Mutations in an antibody Fv modelled against an HPF/RaiA family protein

The binder, an antibody Fv, covered a surface of helices, loops and strand residues on an HPF/RaiA family ribosome-associated protein from a Planctomycetota bacterium. All structures and outcomes described here came from computer prediction, and none was measured in a laboratory.

Target sequence: MQENTMDIRIITRHLERTQELVDLATRRAGFAFARFDALVRGLEIRLDDTNGPRGGQGIACLARVHLANGGSMLVEASASSPEEGIARSISRLSGRVRRLATRRHEH

Starting design: VH: EVQLQQSGPVLVKPGASVKISCKASGYLFPIRFMHWVRQSNGKSLEWIGRIFPFDGSTSYKHNFKDKASLTVDKSSSTAYMELHSLTSEDSAVYYCARRGGIYWGQGTTLTVSS VL: QAVVTQESALTTSPGETVTLTCRSSTGDLTETYLANWVQEKPDHLFTGLIAGTSIRLPGVPARFSGSLIGDKAALTITGAQTEDEAIYFCALTSNSYSVFGGGTKLTVL

Predicted starting complex, target first:
Amino acid sequence: MQENTMDIRIITRHLERTQELVDLATRRAGFAFARFDALVRGLEIRLDDTNGPRGGQGIACLARVHLANGGSMLVEASASSPEEGIARSISRLSGRVRRLATRRHEH
Amino acid sequence: EVQLQQSGPVLVKPGASVKISCKASGYLFPIRFMHWVRQSNGKSLEWIGRIFPFDGSTSYKHNFKDKASLTVDKSSSTAYMELHSLTSEDSAVYYCARRGGIYWGQGTTLTVSS
Amino acid sequence: QAVVTQESALTTSPGETVTLTCRSSTGDLTETYLANWVQEKPDHLFTGLIAGTSIRLPGVPARFSGSLIGDKAALTITGAQTEDEAIYFCALTSNSYSVFGGGTKLTVL
Repeated sequence: MQENTMDIRIITRHLERTQELVDLATRRAGFAFARFDALVRGLEIRLDDTNGPRGGQGIACLARVHLANGGSMLVEASASSPEEGIARSISRLSGRVRRLATRRHEH
Repeated sequence: EVQLQQSGPVLVKPGASVKISCKASGYLFPIRFMHWVRQSNGKSLEWIGRIFPFDGSTSYKHNFKDKASLTVDKSSSTAYMELHSLTSEDSAVYYCARRGGIYWGQGTTLTVSS
Repeated sequence: QAVVTQESALTTSPGETVTLTCRSSTGDLTETYLANWVQEKPDHLFTGLIAGTSIRLPGVPARFSGSLIGDKAALTITGAQTEDEAIYFCALTSNSYSVFGGGTKLTVL
């Protein structure tokens, strides 16, 4: 087992941290941030099974991307499964990184 | 810290195949894309393709689809590029590269000589 | 595939501001393609300067900056120095593909 996955970290509460979830997050993050490889230092995803009271939206997901310049961005999502939470969070983070990277000069 | 160490220079005849290696260290090899680039005489750079070591998936520039084959060995943190049906026009310096070009291998000179 | 166009050569003087440009035949520099800038000095010395169109890489001097100007990606050197004489390549990068421009030879006299 790799001792340190500093580029991608999965943290779970009230659900099992399985190798399948880690692999899913790794694959999705790799593709979603491929064109931003030089900008993204790491990704942290926190999942909590909160027993959602509204029929299947019981997974709370917080995701943070760490940027090469020292900054970070955070998104939150709720989902019916850990897999959906991972996918939604990564998609939203990648969109925010794109907008940061392509901000136009105003003159 | 991040190092990309490539195999040494190669001299071959037209029609041959060659396999160039790129051993990575200083980062988590499986989770970052590896790119391959060549620089021909006359200073132009050409992107050849990329591989995601985690799942082995590849993308190639159109004109390299039948020329290059990218693979990895995750256990040794090594990326490979095999070049097929070589002609003198394939003589170039070949690079593996990562992270927007900030981490480049030292280059592998390929000479295809009749 | 996209064609990437750069100036073939530019001349500047020490202390001057010079801007190199990079244009895609497909025109999409915000959704699909991001620009990376790489400097080549003699003996195939490649140094990444700018990634993600606008982000200066660690260790790169502050005089280098990346931006979007109109329909082009731009590398600006504010206060050029003689050691900035080099060839500058633009690469337009998507999640799946990259395309290099032909490079701009910058002369600093």

Residues were numbered sequentially along each chain. Binder residues are marked VH or VL, and unmarked residues belong to the target.

Initially, VH met the target around D7, the helix from D23 to F31, and the loop at D37, while VL lay against R35, F36, L39 and the stretch from R98 to T102. Each variant was made from, and compared with, the current lead, which at first was the starting design.

1. Mutating G to W at position 100 of VH (CDR-H3) left the ranking about the same. Despite its bulk, tryptophan only grazed D37 and A38, as glycine had. VH R99 gained a salt bridge with E3 but stopped packing on D37, and VH R98 lost its salt bridge with D37.

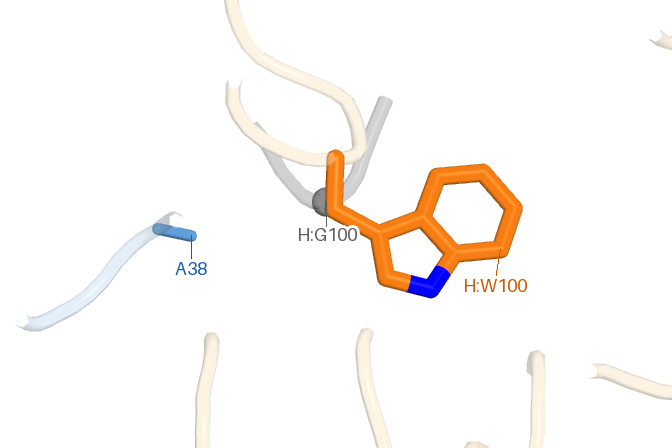
G to W at position 100 of VH beside target A38, with the old side chain gray, the new one orange and target residues blue. Dashes in these pictures mark polar contacts in a single prediction; only those that persist from model to model count as bonds in the text.

2. The variant with F to G at position 29 of VH (CDR-H1) outperformed the starting design in silico by a large margin and became the current lead. Phenylalanine had made no stable target contact, and glycine only brushed D7, but their neighbours shifted. VH P30 now packed against D7, and VH I31 against G30 and L43, while VH L28 left D7 and VH R98 and VH R99 lost contacts with D37. Removing the ring and allowing more backbone freedom may have let the loop settle closer to the target.

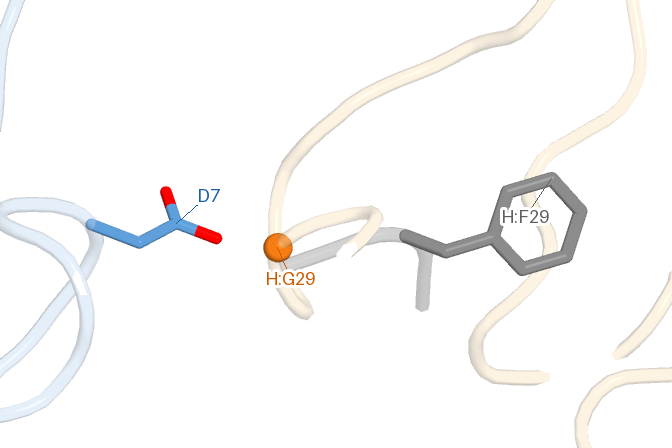
F to G at position 29 of VH near target D7, with the old binder laid onto the new pose.

3. Changing I to M at position 55 of VL (CDR-L2) had a neutral predicted effect. Both hydrophobic side chains rested against L39 and N69, suggesting that a branched or a linear shape would serve. Elsewhere, VL N95 lost a hydrogen bond to the A34 backbone.

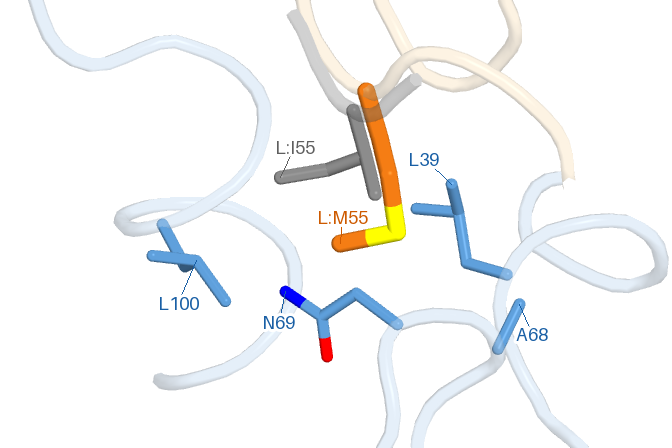
I to M at position 55 of VL, with target L39, A68, N69 and L100.

4. With F to G at position 54 of VH (CDR-H2), the variant ranked worse. The ring had lain across D23, T26 and R27 on the helix, and glycine kept none of these contacts. VL N95 also lost its packing and hydrogen bond with A34. Uncovering the helix probably explained the decline, since this phenylalanine, unlike the one at VH position 29, had been part of the interface.

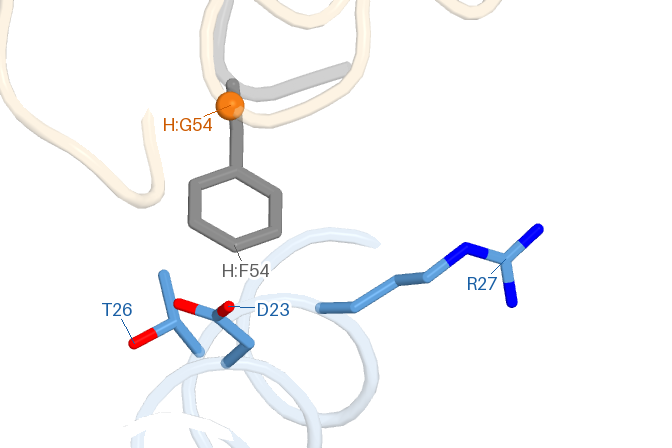
F to G at position 54 of VH, with target D23, T26 and R27.

5. Substituting T to V at position 32 of VL (CDR-L1) made no appreciable difference in silico. This residue bonded to R35 through its own backbone, and valine preserved that hydrogen bond, so the threonine hydroxyl appeared dispensable.

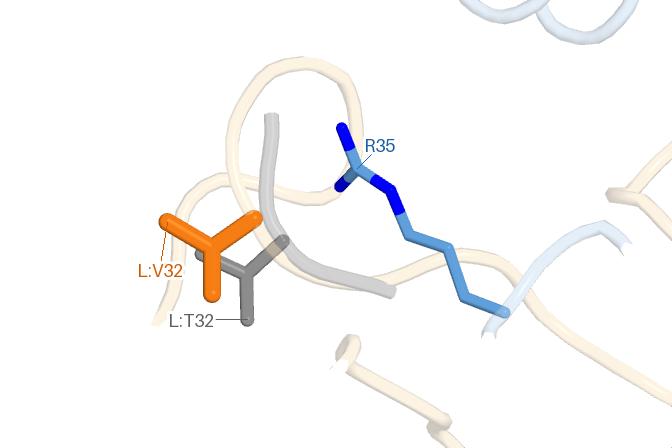
T to V at position 32 of VL, with target R35.

6. For D to Q at position 55 of VH (CDR-H2), the predicted effect was neutral. Aspartate had formed a salt bridge with R27, whereas the longer, uncharged glutamine leaned on R27 and F31. The added packing may have offset the lost charge pair.

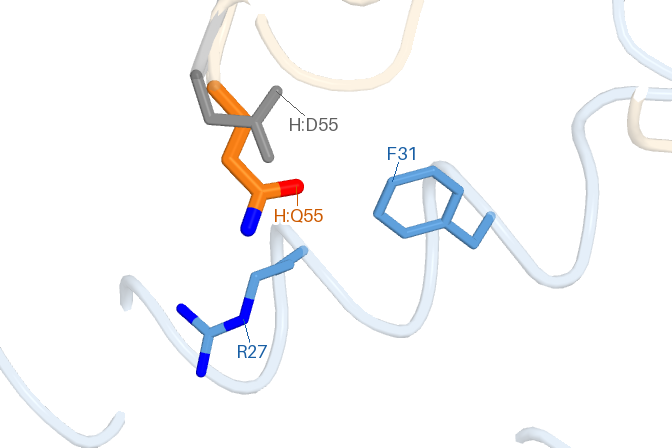
D to Q at position 55 of VH, with target R27 and F31.

7. The mutation S to A at position 57 of VH (CDR-H2) ranked level with the current lead. Serine had just reached F31, and alanine made no lasting contact. VH P30 gained packing on I8, VL N95 gained packing on F31, and the VH F33 backbone bonded to D37. In exchange, VH I31 left T26, and VH F33 and VH F52 left F31, so gains and losses apparently balanced.

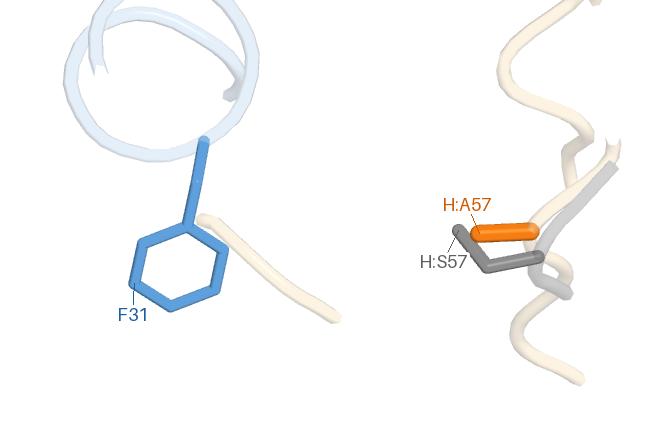
S to A at position 57 of VH, with target F31.

8. A variant carrying R to F at position 32 of VH (CDR-H1) performed about as well in silico as the current lead. Arginine had packed on D7, formed salt bridges with D7 and D37, and hydrogen-bonded to the backbones of D37, V40 and R41. Phenylalanine offered only packing, against D7, D37 and V40. VH I31 also withdrew from G30 and L43, and VL N95 lost its bond to A34. The contacts did not readily explain this tolerance, although ring packing may have compensated in part.

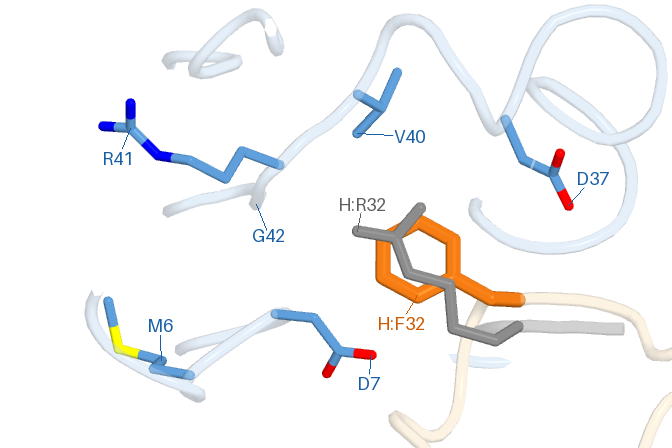
R to F at position 32 of VH, with target D7, D37, V40 and R41.

9. Exchanging T to V at position 93 of VL (CDR-L3) did not move the ranking. Threonine had packed against R35, while the similarly sized but nonpolar valine made only marginal contact. Close packing here seemed to matter little.

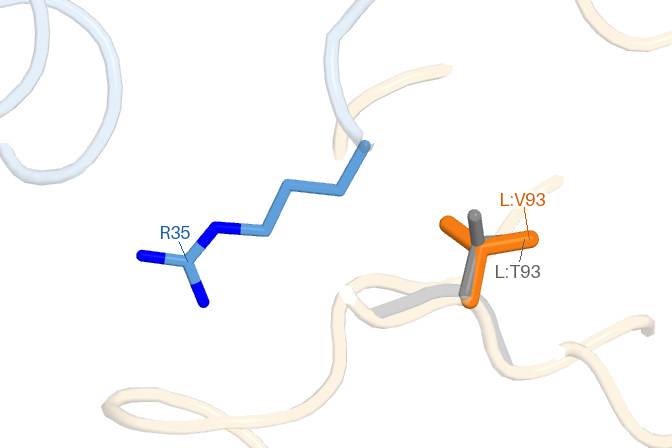
T to V at position 93 of VL, with target R35.

10. The predicted effect of P to S at position 58 of VL (CDR-L2) was negligible. Proline had rested on A68 and serine did not, which suggested that this small hydrophobic contact contributed little.

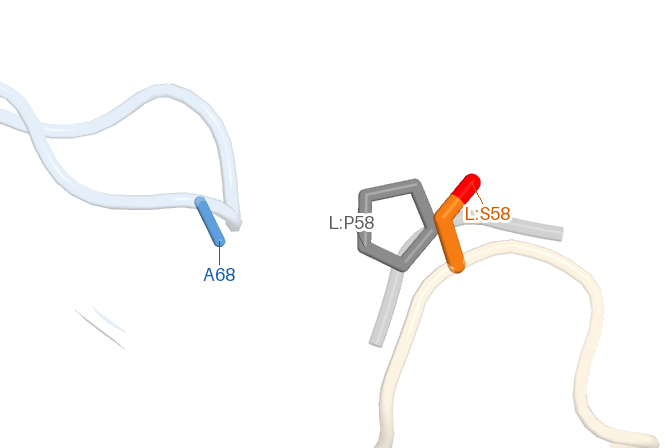
P to S at position 58 of VL, with target A68.

11. With S to A at position 94 of VL (CDR-L3), the variant ranked much as the current lead did. Either residue merely skimmed R35. The adjacent VL N95 lost its packing on A34 and its hydrogen bonds to the A34 and R35 backbones, so these interactions did not appear essential.

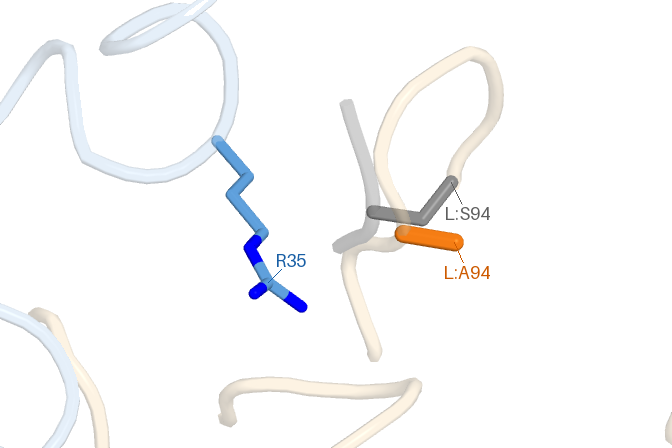
S to A at position 94 of VL, with target R35.

12. Mutating L to I at position 57 of VL (CDR-L2) was neutral in silico. Leucine had lightly touched A38 and A68, and its isomer reached only A38, leaving little at stake. VL N95 again lost its bond to the A34 backbone.

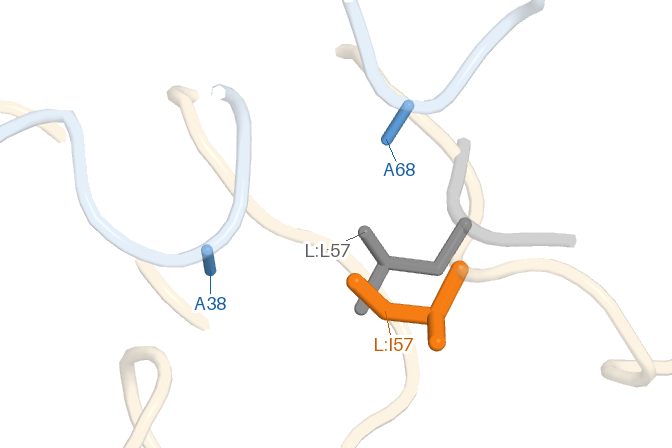
L to I at position 57 of VL, with target A38 and A68.

13. For G to R at position 52 of VL (CDR-L2), the predicted effect was strongly negative. Glycine had sat in faint contact with A101 and T102. The variant could not be placed on the target with confidence, so no new contacts could be assigned. A long, charged side chain probably could not fit where VL approached this largely nonpolar surface.

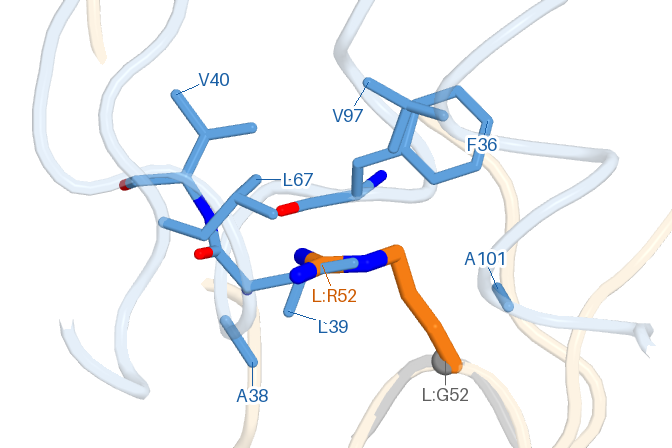
G to R at position 52 of VL, with the variant laid onto the earlier design's pose near target F36, A38, L39, V40, L67, V97 and A101.

14. The variant with Y to W at position 27 of VH (CDR-H1) ranked on a par with the current lead. Tyrosine had packed on T5, whereas the larger ring lay against N4 and D7, and the VH R99 backbone gained a hydrogen bond to D37. The target's N-terminal segment seemed to accept either aromatic residue.

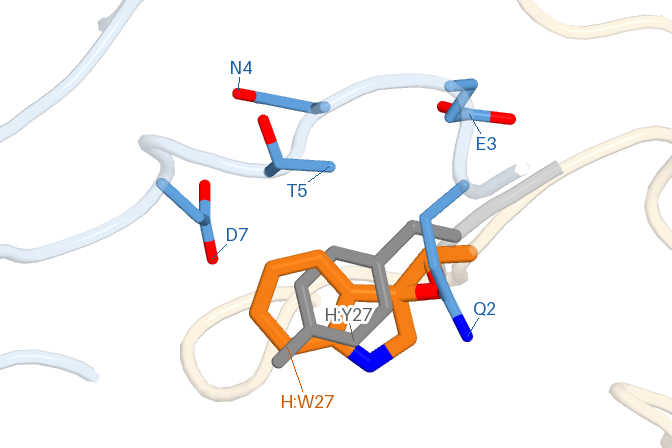
Y to W at position 27 of VH, with target N4, T5 and D7.

15. Changing L to P at position 57 of VL (CDR-L2) left predicted performance essentially unchanged. Proline gave up the light contacts with A38 and A68, and VH R99 gained a salt bridge with D37. Together with the isoleucine variant, this suggested a permissive, peripheral position.

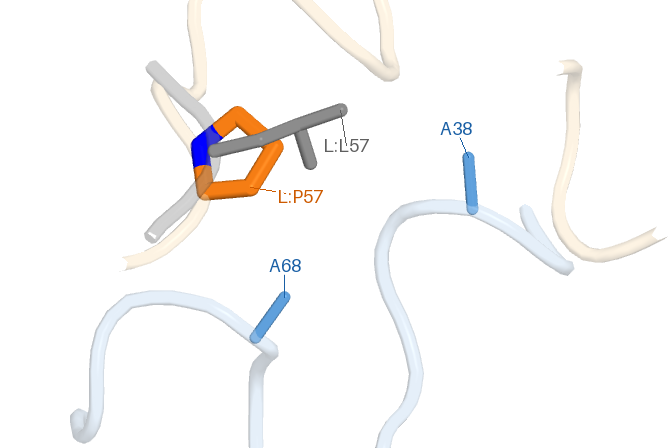
L to P at position 57 of VL, with target A38 and A68.

16. With R to H at position 32 of VH (CDR-H1), the variant ranked better and became the current lead. Histidine gave up both salt bridges but kept the packing on D7 and the hydrogen bonds to the D37, V40 and R41 backbones. It added packing on R41 and a hydrogen bond to D37. VH F33 and VH H35 also bonded to D37, and VH F33 packed on it while leaving F31; VH I31 left G30 and L43. Histidine may have succeeded by combining a compact ring, which arginine lacked, with hydrogen bonding, which phenylalanine could not supply.

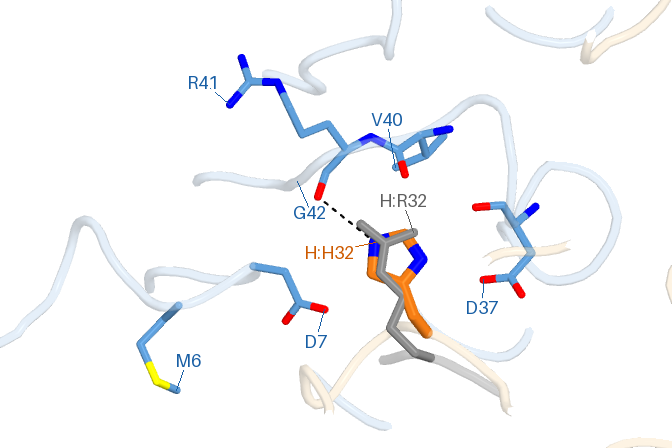
R to H at position 32 of VH, with target D7, D37, V40 and R41.

The best design overall carried two mutations, F to G at position 29 and R to H at position 32, both in VH. It ranked far better than the starting design, and its interface was predicted with confidence.

Final design: VH: EVQLQQSGPVLVKPGASVKISCKASGYLGPIHFMHWVRQSNGKSLEWIGRIFPFDGSTSYKHNFKDKASLTVDKSSSTAYMELHSLTSEDSAVYYCARRGGIYWGQGTTLTVSS VL: QAVVTQESALTTSPGETVTLTCRSSTGDLTETYLANWVQEKPDHLFTGLIAGTSIRLPGVPARFSGSLIGDKAALTITGAQTEDEAIYFCALTSNSYSVFGGGTKLTVL

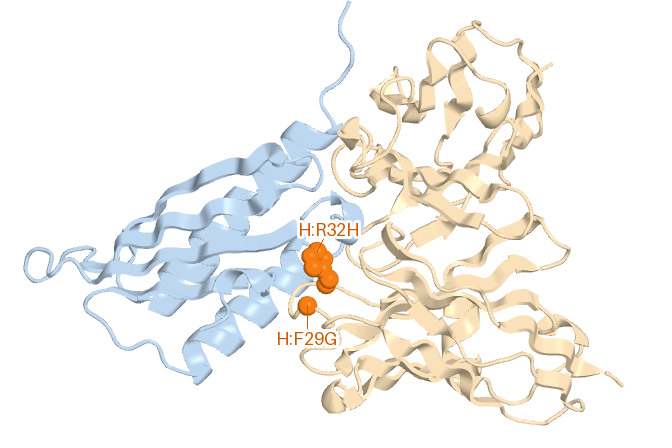
The final complex, with the target pale blue, the binder pale orange and side chains that differ from the start as orange spheres.

On this target, the predictions favored a closely seated CDR-H1: glycine at VH position 29, nonpolar VH P30 and VH I31 against D7, I8 and T26, and histidine at VH position 32 within a hydrogen-bond network around D37 and the V40 and R41 backbones. They also favored an aromatic ring at VH position 54 over the helix, where VH F33 and VH F52 packed as well, though neither was mutated. VL contributed backbone hydrogen bonds to R35 and hydrophobic contacts with F36 and L39, and it tolerated the substitutions tried at positions 32, 55, 57, 58, 93 and 94. Individual salt bridges to D7, R27 and D37 appeared replaceable. The changes to avoid, according to the predictions, were stripping the ring from VH position 54 and, above all, replacing the glycine at VL position 52 with a bulky, charged residue.